The binder covered a mixed surface on its target, a pyridoxamine 5'-phosphate oxidase family protein from Bacteria candidate phyla. Strands, loops and helices there brought a nonpolar patch of tryptophan, leucine and proline together with several charged side chains and exposed backbone groups.

Target sequence: MTRSLGPALPPELFARLSQSDLPAVLGRGVPLVTVDADGRPHPMLCSYLELLAAEPAVIRLVIGASGRTGRNLDERGACTLLFVEAERTVYVKCRTAGRRFTAGELARFDLAVEDVLEDSPADWETGVRITGGITFAPAPALDAPWSKATLSALRAERPSS

Starting design, a 92-residue minibinder: GEEAIRKVLEMAEQGEDPLTVGKKYVKFLEKTDPSKVSAEVIEILGKSAKLLKKEFKEKDDDSLEARMVKLNMIFGYLEFAEAFEKSQKEKS

Co-folded model of the target and the binder:
Amino acid sequence: MTRSLGPALPPELFARLSQSDLPAVLGRGVPLVTVDADGRPHPMLCSYLELLAAEPAVIRLVIGASGRTGRNLDERGACTLLFVEAERTVYVKCRTAGRRFTAGELARFDLAVEDVLEDSPADWETGVRITGGITFAPAPALDAPWSKATLSALRAERPSS
Amino acid sequence: GEEAIRKVLEMAEQGEDPLTVGKKYVKFLEKTDPSKVSAEVIEILGKSAKLLKKEFKEKDDDSLEARMVKLNMIFGYLEFAEAFEKSQKEKS
């Protein structure tokens, strides 16, 4: 069953995306779907390293400055993040807020949360249960140069002009 | 040593798979002390990164591994080159 939770991240997801315990989630994959010019969905797998919730209605994304995902976000700002987890599964529908800005080979996109869809069994004891999400190994090293650059870009202030 | 990174440059110039070559590049950075290399090694690293970055772009490979190797190579080179330059100033 899929139900809308409205245009704000639920508290547990917001806390996770605030990177309060980033090492605990670094090896988890997060699918990101953008829209191609012909209307086809384009998937990419990102990680919790590349995502920071500045507030419950805004997710900051940092990815490589070149690539189809970034071009799709520039041209068609609609996207969906899929947080498929045993704890809780939600799909976050977003739209870019403002233009990208860059830090060398990285680009930062600020994503306004438009709708959060929860995928869970109908109440209490019934239904199909999601028991896990995508994981990968090795997880990103937090002290790697690109990890440090990514974290810095996520926390940078948006240029005023 | 230096022979390993020269092989990486040769492989990149020959257009070998950028993921394979990029992994060797990153391994060299991880195992090598930037204060103990020559300026020629820095030049070879720069040339190789430029070639591999172009090849990664041409393949347009969005896989998690390719993205991570590419970014580790790019930012790893910048950090390595900076550490080399700092060590040379301290020796003079």

Every structure and binding effect described here was predicted by computation, and none was measured.

Most of the starting interface came from the binder's fourth helix, whose Met68, Leu71, Asn72 and Phe75 gathered around target Trp146. The third helix and the loop following it supplied the rest. Each trial made replacements in the incumbent, the best design up to that point, and was judged against it.

## Trial 1: Positions 62 and 72

Engineered into the starting design, Asp62→Ala/Asn72→Glu greatly loosened predicted binding. Binder Asp62 had hydrogen-bonded to target His42, and binder Asn72 had rested against target Trp146. The variant could not be placed reliably on the target. Alanine cannot make that side-chain hydrogen bond, and glutamate would put a charge beside an aromatic ring, so either replacement could have been responsible.

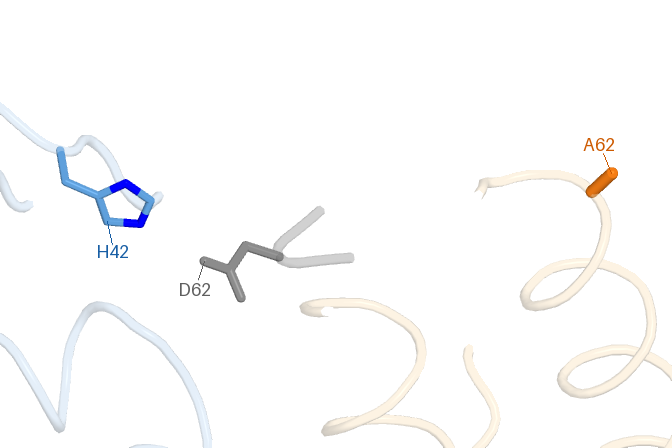
Asp62→Ala near target His42, with the variant laid onto the earlier pose, the old side chain in gray, the new one in orange and the target residue in blue. The close-ups each come from a single predicted structure, whose polar contacts are dashed; the text counts only contacts that most of the models share.

## Trial 2: Position 79

In simulations of the complex, the Glu79→Gly variant was predicted to bind less favorably than the incumbent. On the binder's fourth helix, Glu79 had lain against target Pro145 and formed a salt bridge with target Lys148. Glycine made no lasting contact, and binder Met68 also lost touch with target Pro140. Removing the side chain probably released one end of the interface.

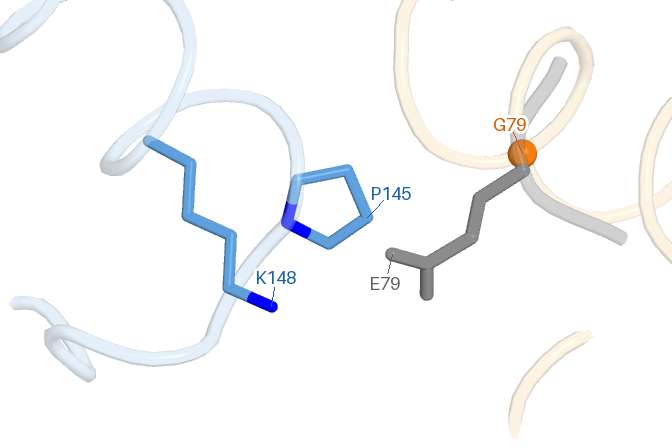
Glu79→Gly beside target Pro145 and Lys148.

## Trial 3: Positions 62 and 67

Bearing Asp62→Glu/Arg67→Pro, the binder was predicted to bind far less strongly. Its Arg67 had touched target Met44, hydrogen-bonded to the backbone of target Leu45 and paired with target Glu50. No dependable arrangement emerged for the variant. Proline offers none of arginine's polar chemistry and tends to break helices, while the longer glutamate might have misaligned the bond to target His42. Their effects could not be separated.

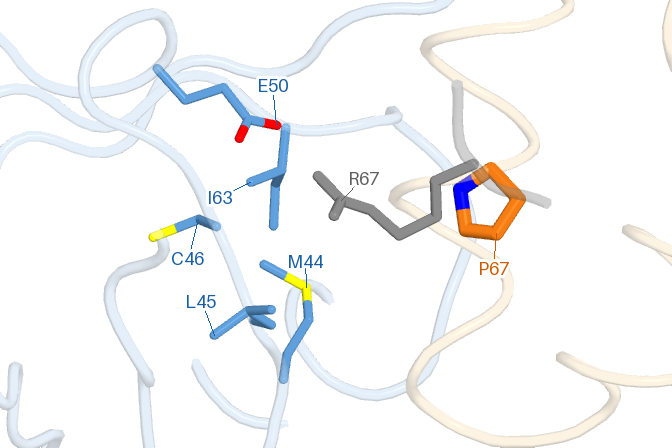
Arg67→Pro, overlaid on the earlier pose, with target Met44, Leu45 and Glu50.

## Trial 4: Positions 67 and 74

Introducing Arg67→Tyr/Ile74→Val sharply weakened modelled binding. Binder Arg67 had balanced the charge of target Glu50, and binder Ile74 had leaned on target Glu105, but the variant's contacts were uncertain. Tyrosine cannot form arginine's salt bridge, and valine has less reach than isoleucine. A second setback involving Arg67 suggested that it mattered, although neither trial changed it alone.

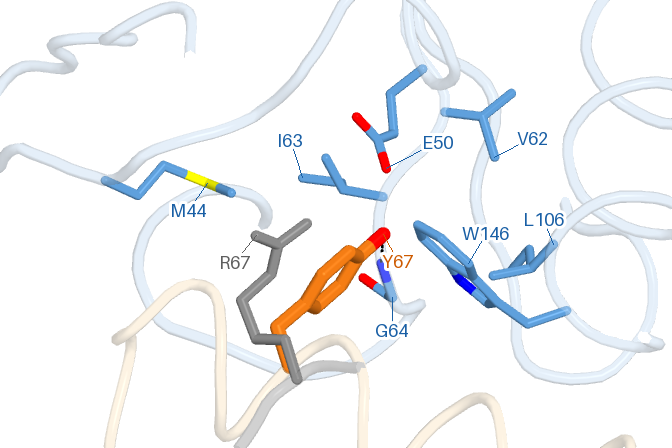
Arg67→Tyr among target Met44, Glu50, Leu106 and Trp146.

## Trial 5: Position 79

The Glu79→Ile variant was computed to bind much less favorably than the incumbent. Where glutamate had engaged target Pro145 and Lys148, isoleucine left the binder without a well-defined placement. Like glycine, it removed the charge, but it fared worse. Its rigid, branched, nonpolar side chain may have added a poor fit beside the lysine.

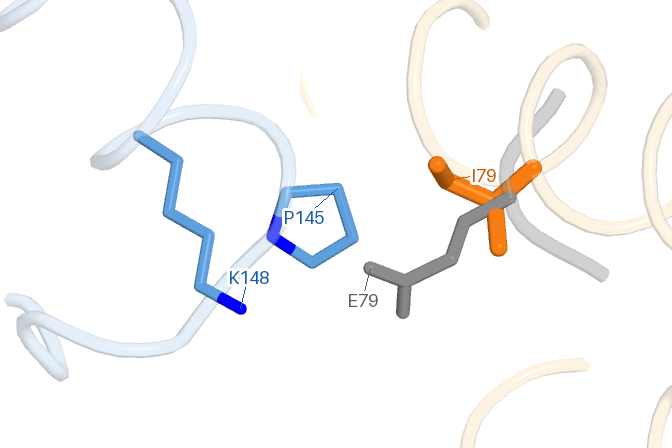
Isoleucine replacing binder Glu79 near target Pro145 and Lys148.

## Trial 6: Position 74

With Ile74→Arg, the binder was expected to hold the target far more weakly. Isoleucine had contacted target Glu105, so a positive charge might have seemed suitable, yet the variant gave no trustworthy complex. The contacts did not explain why. A salt bridge requires suitable geometry as well as opposite charges, and arginine may have lacked room.

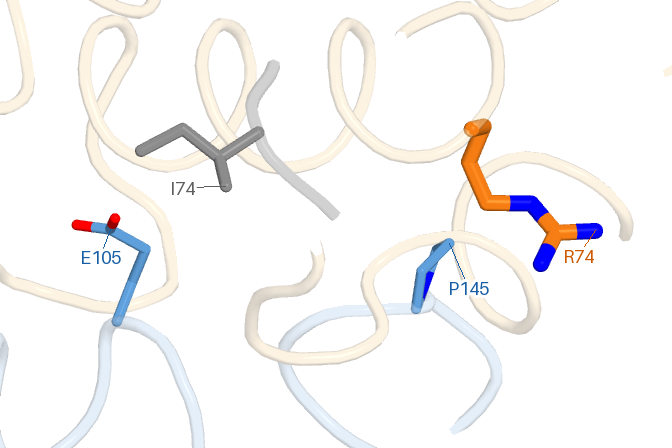
Ile74→Arg, superimposed on the earlier pose, with target Glu105 and Pro145.

## Trial 7: Positions 64 and 70

Built into the incumbent, Leu64→Glu/Lys70→Glu loosened predicted binding. Both fourth-helix positions kept their partners, with Glu64 against target Phe136 and Glu70 hydrogen-bonded to target Ser66. Binder Asp60 gained packing and a salt bridge with target Arg68, but binder Met68 left target Pro140, and binder Glu79 lost its salt bridge to target Lys148. Those losses, or the cost of stripping water from the new acids, may have outweighed the gain.

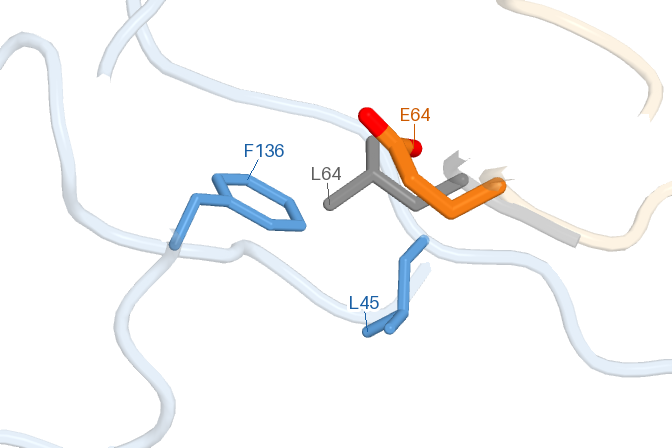
Leu64→Glu next to target Leu45 and Phe136.

## Trial 8: Positions 53 and 71

In the modelled complex, Lys53→Glu/Leu71→Ile made binding far less favorable. Lys53, on the binder's third helix, had formed a salt bridge with target Glu105, while binder Leu71 had sat against target Leu106 and Trp146. The variant's position remained unresolved. Repulsion between the glutamates was one plausible cause, and isoleucine's branching close to the helix backbone was another. The starting design remained the incumbent.

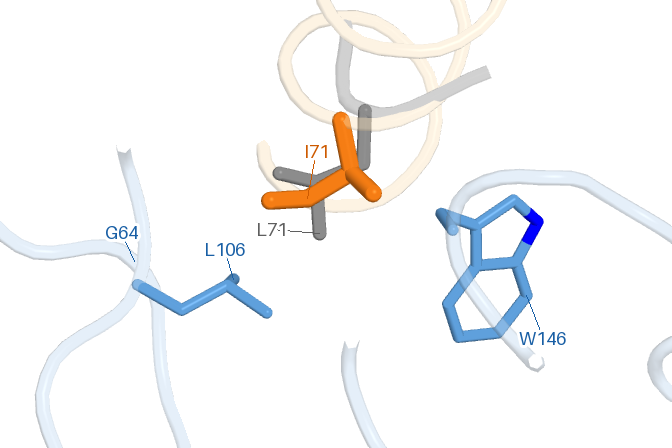
Leu71→Ile with target Gly64, Leu106 and Trp146.

## Trial 9: Positions 60 and 70

Carrying Asp60→Asn/Lys70→Phe, the binder was predicted to bind much more strongly. Its loop position 60 only grazed the target around Gly67 and Arg71, before and after. Position 70 traded a hydrogen bond to target Ser66 for packing against target Glu105, which also gained a salt bridge from binder Lys57 and contact with binder Leu71. Fuller engagement of that glutamate may explain the gain, though neither replacement could be credited alone. Both were carried forward.

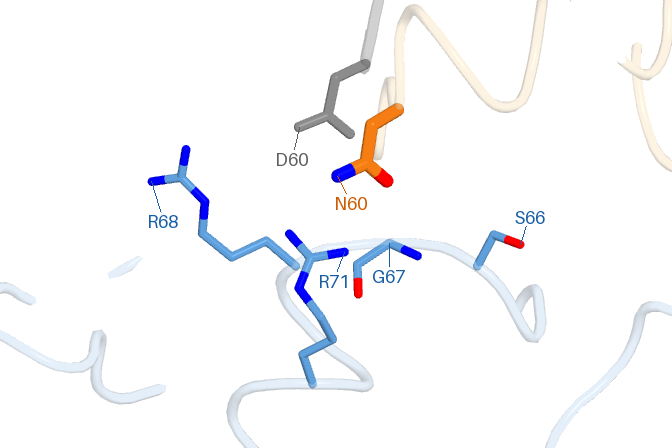
Asp60→Asn near target Ser66, Gly67, Arg68 and Arg71.

## Trial 10: Position 71

Engineered into the new incumbent, Leu71→Gly tightened computed binding. Leucine had contacted target Glu105, Leu106 and Trp146, whereas glycine only brushed Trp146, and binder Ile74 also came away from Glu105. Lost contacts did not explain an improvement, especially as glycine usually destabilizes helices. Removing bulk may have let the fourth helix settle more comfortably. This variant became the incumbent.

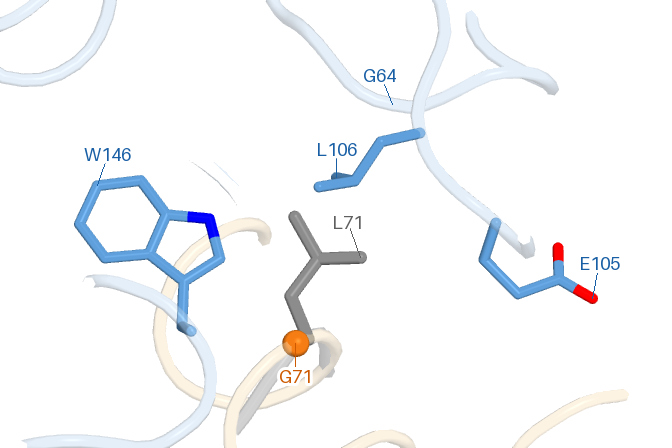
Leu71→Gly facing target Gly64, Glu105, Leu106 and Trp146.

## Trial 11: Position 70

In simulation, the Phe70→His variant was predicted to bind about as favorably as the incumbent. The smaller, more polar ring only skimmed target Glu105, where phenylalanine had made fuller contact. However, binder Ile74 returned to that glutamate, and binder Asp62 gained a hydrogen bond to the backbone of target Arg68. These shifts may have cancelled out. Phe70 was retained.

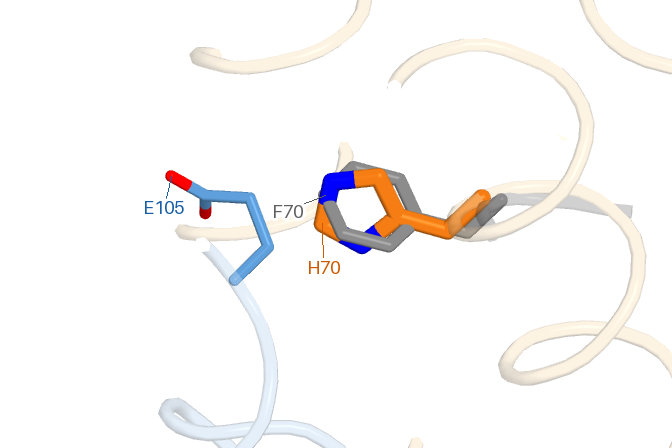
Phe70→His beside target Glu105.

## Trial 12: Positions 64 and 72

Bearing Leu64→Val/Asn72→Ile, the binder had much weaker predicted affinity. In the incumbent, Leu64 met target Phe136, and Asn72 both lay against target Trp146 and hydrogen-bonded to its backbone. The variant found no reliable seat. Valine might have fallen short of the phenylalanine, and isoleucine's side chain cannot hydrogen-bond, so either change could have hurt.

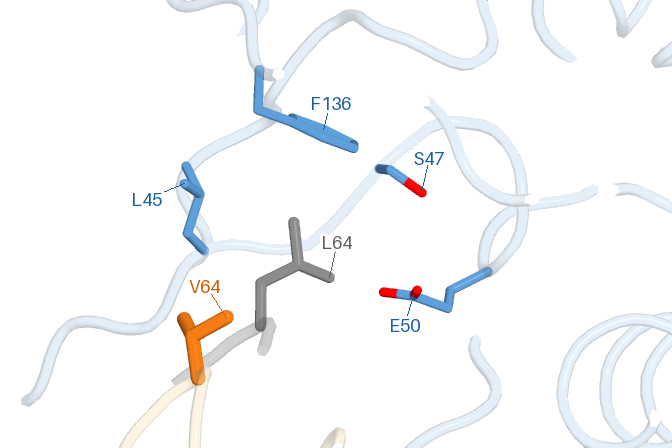
Leu64→Val with target Leu45, Ser47, Glu50 and Phe136.

## Trial 13: Position 68

Placed in the incumbent, Met68→Ile roughly preserved modelled binding. Methionine had reached target Pro140 and Trp146, while isoleucine kept only the tryptophan. Binder Lys57 also slipped off target Ser66. A nonpolar contact with Trp146 appeared sufficient at this position, but the replacement offered no clear advantage and was not kept.

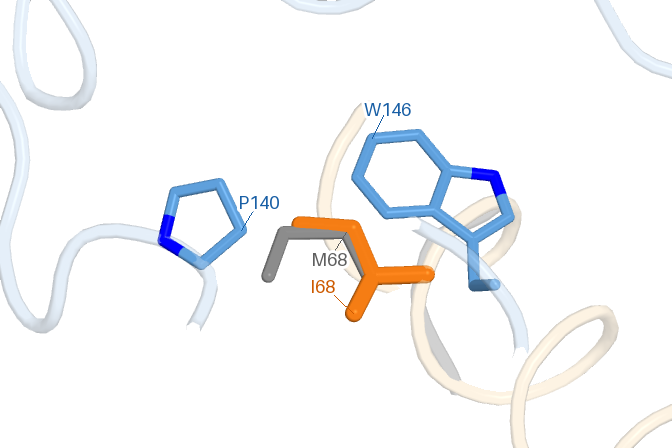
Met68→Ile near target Pro140 and Trp146.

## Trial 14: Positions 60 and 71

The Asn60→Leu/Gly71→Ser variant was computed to bind far less favorably. The incumbent's Asn60 had hydrogen-bonded to the backbone of target Arg68, but leucine made only glancing contact with target Gly64 and Ser66. Serine pressed against target Trp146, which glycine had merely brushed. The cost could have come from a nonpolar side chain in the polar loop, a hydroxyl against the nonpolar patch, or both.

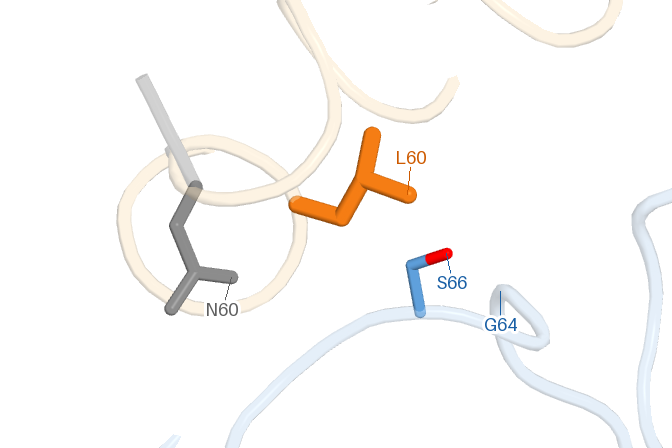
Asn60→Leu near target Gly64 and Ser66, with the old binder laid onto the new pose.

## Trial 15: Position 60

With Asn60→Glu, the binder's predicted binding strength was essentially unchanged. A salt bridge to target Arg71 replaced the hydrogen bond to the backbone of target Arg68, and binder Lys57 lost contact with target Ser66. One polar interaction seemed to stand in for another along this arginine-bearing stretch. Asn60 stayed.

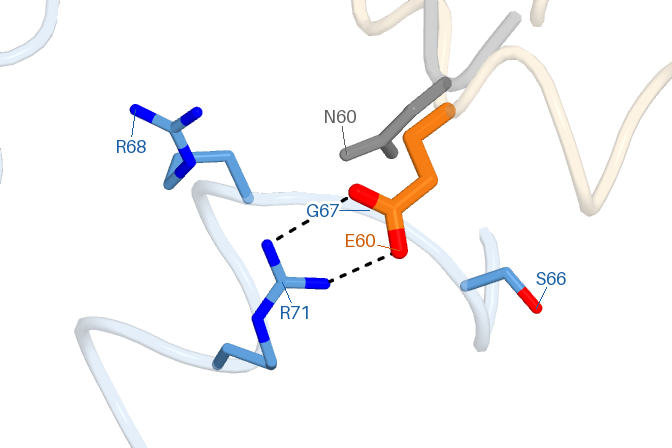
Asn60→Glu alongside target Ser66, Gly67, Arg68 and Arg71.

## Trial 16: Positions 60 and 70

Introduced into the incumbent, Asn60→Asp/Phe70→Lys left predicted binding about the same. Binder Asp60 had no persistent partner, and binder Lys70 only grazed target Ser66 and Glu105. Binder Lys57 lost both of those residues and binder Asp62 lost its bond to the backbone of target Thr69, while binder Ile74 regained Glu105.

The contacts did not readily explain the tie. This pair reversed trial 9 without a matching loss, suggesting that the value of Asn60 and Phe70 depended on whether leucine or glycine occupied binder position 71. The incumbent was kept.

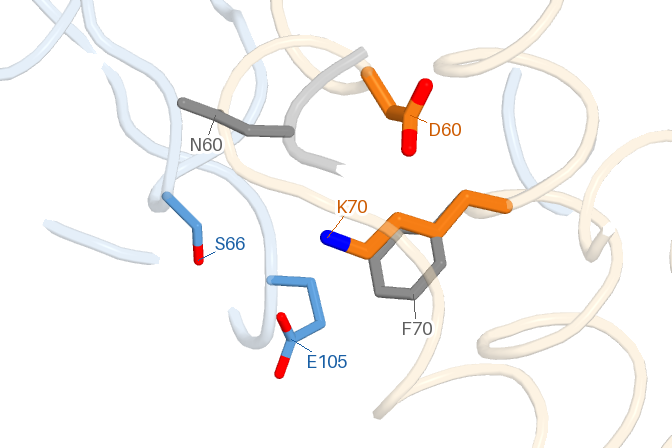
Asn60→Asp/Phe70→Lys with target Ser66 and Glu105, the old binder overlaid on the new pose.

## The resulting design

The best design overall was that of trial 10, carrying Asp60→Asn/Lys70→Phe/Leu71→Gly. It was predicted to bind far better than the start, with a confidently modelled interface.

Final sequence: GEEAIRKVLEMAEQGEDPLTVGKKYVKFLEKTDPSKVSAEVIEILGKSAKLLKKEFKEKNDDSLEARMVFGNMIFGYLEFAEAFEKSQKEKS

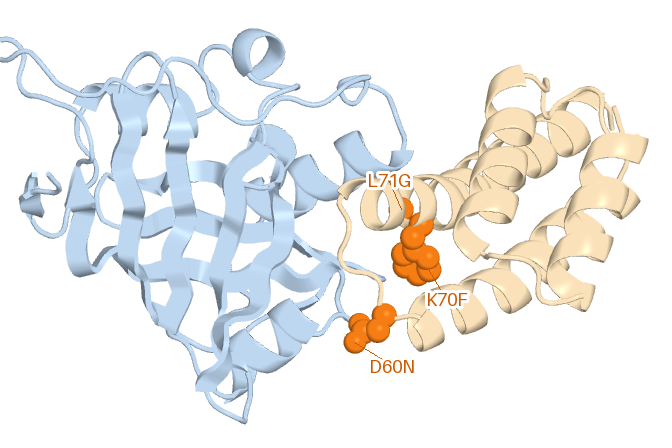
The whole final complex, with the target in pale blue, the binder in pale orange and the side chains that differ from the start as orange spheres.

## What this target favored

The predictions favored a helix with nonpolar side chains along the target's nonpolar surface: binder Leu64 on target Phe136, methionine or isoleucine at 68 on target Trp146, and binder Phe75, which was never varied, on target Leu106, Pro145 and Ala149. At binder position 71, glycine was preferred to leucine.

Around that surface, they favored matched polar partners. Binder Glu79, opposite target Lys148, had the clearest support from single replacements. Evidence came only from paired replacements for binder Lys53 with target Glu105, Asp62 with target His42, Arg67 with target Glu50, and Asn72 with target Trp146. Binder positions 60 and 70 were more permissive alongside Gly71, accepting asparagine, glutamate or aspartate at 60 and phenylalanine, histidine or lysine at 70 in the combinations tried.

The predictions argued against glycine or isoleucine at binder position 79 and arginine at 74. With less certainty about individual causes, they also disfavored reversing the charge at 53 or 70, replacing Asp62, Leu64, Arg67 or Asn72, and putting leucine at 60 or serine or isoleucine at 71.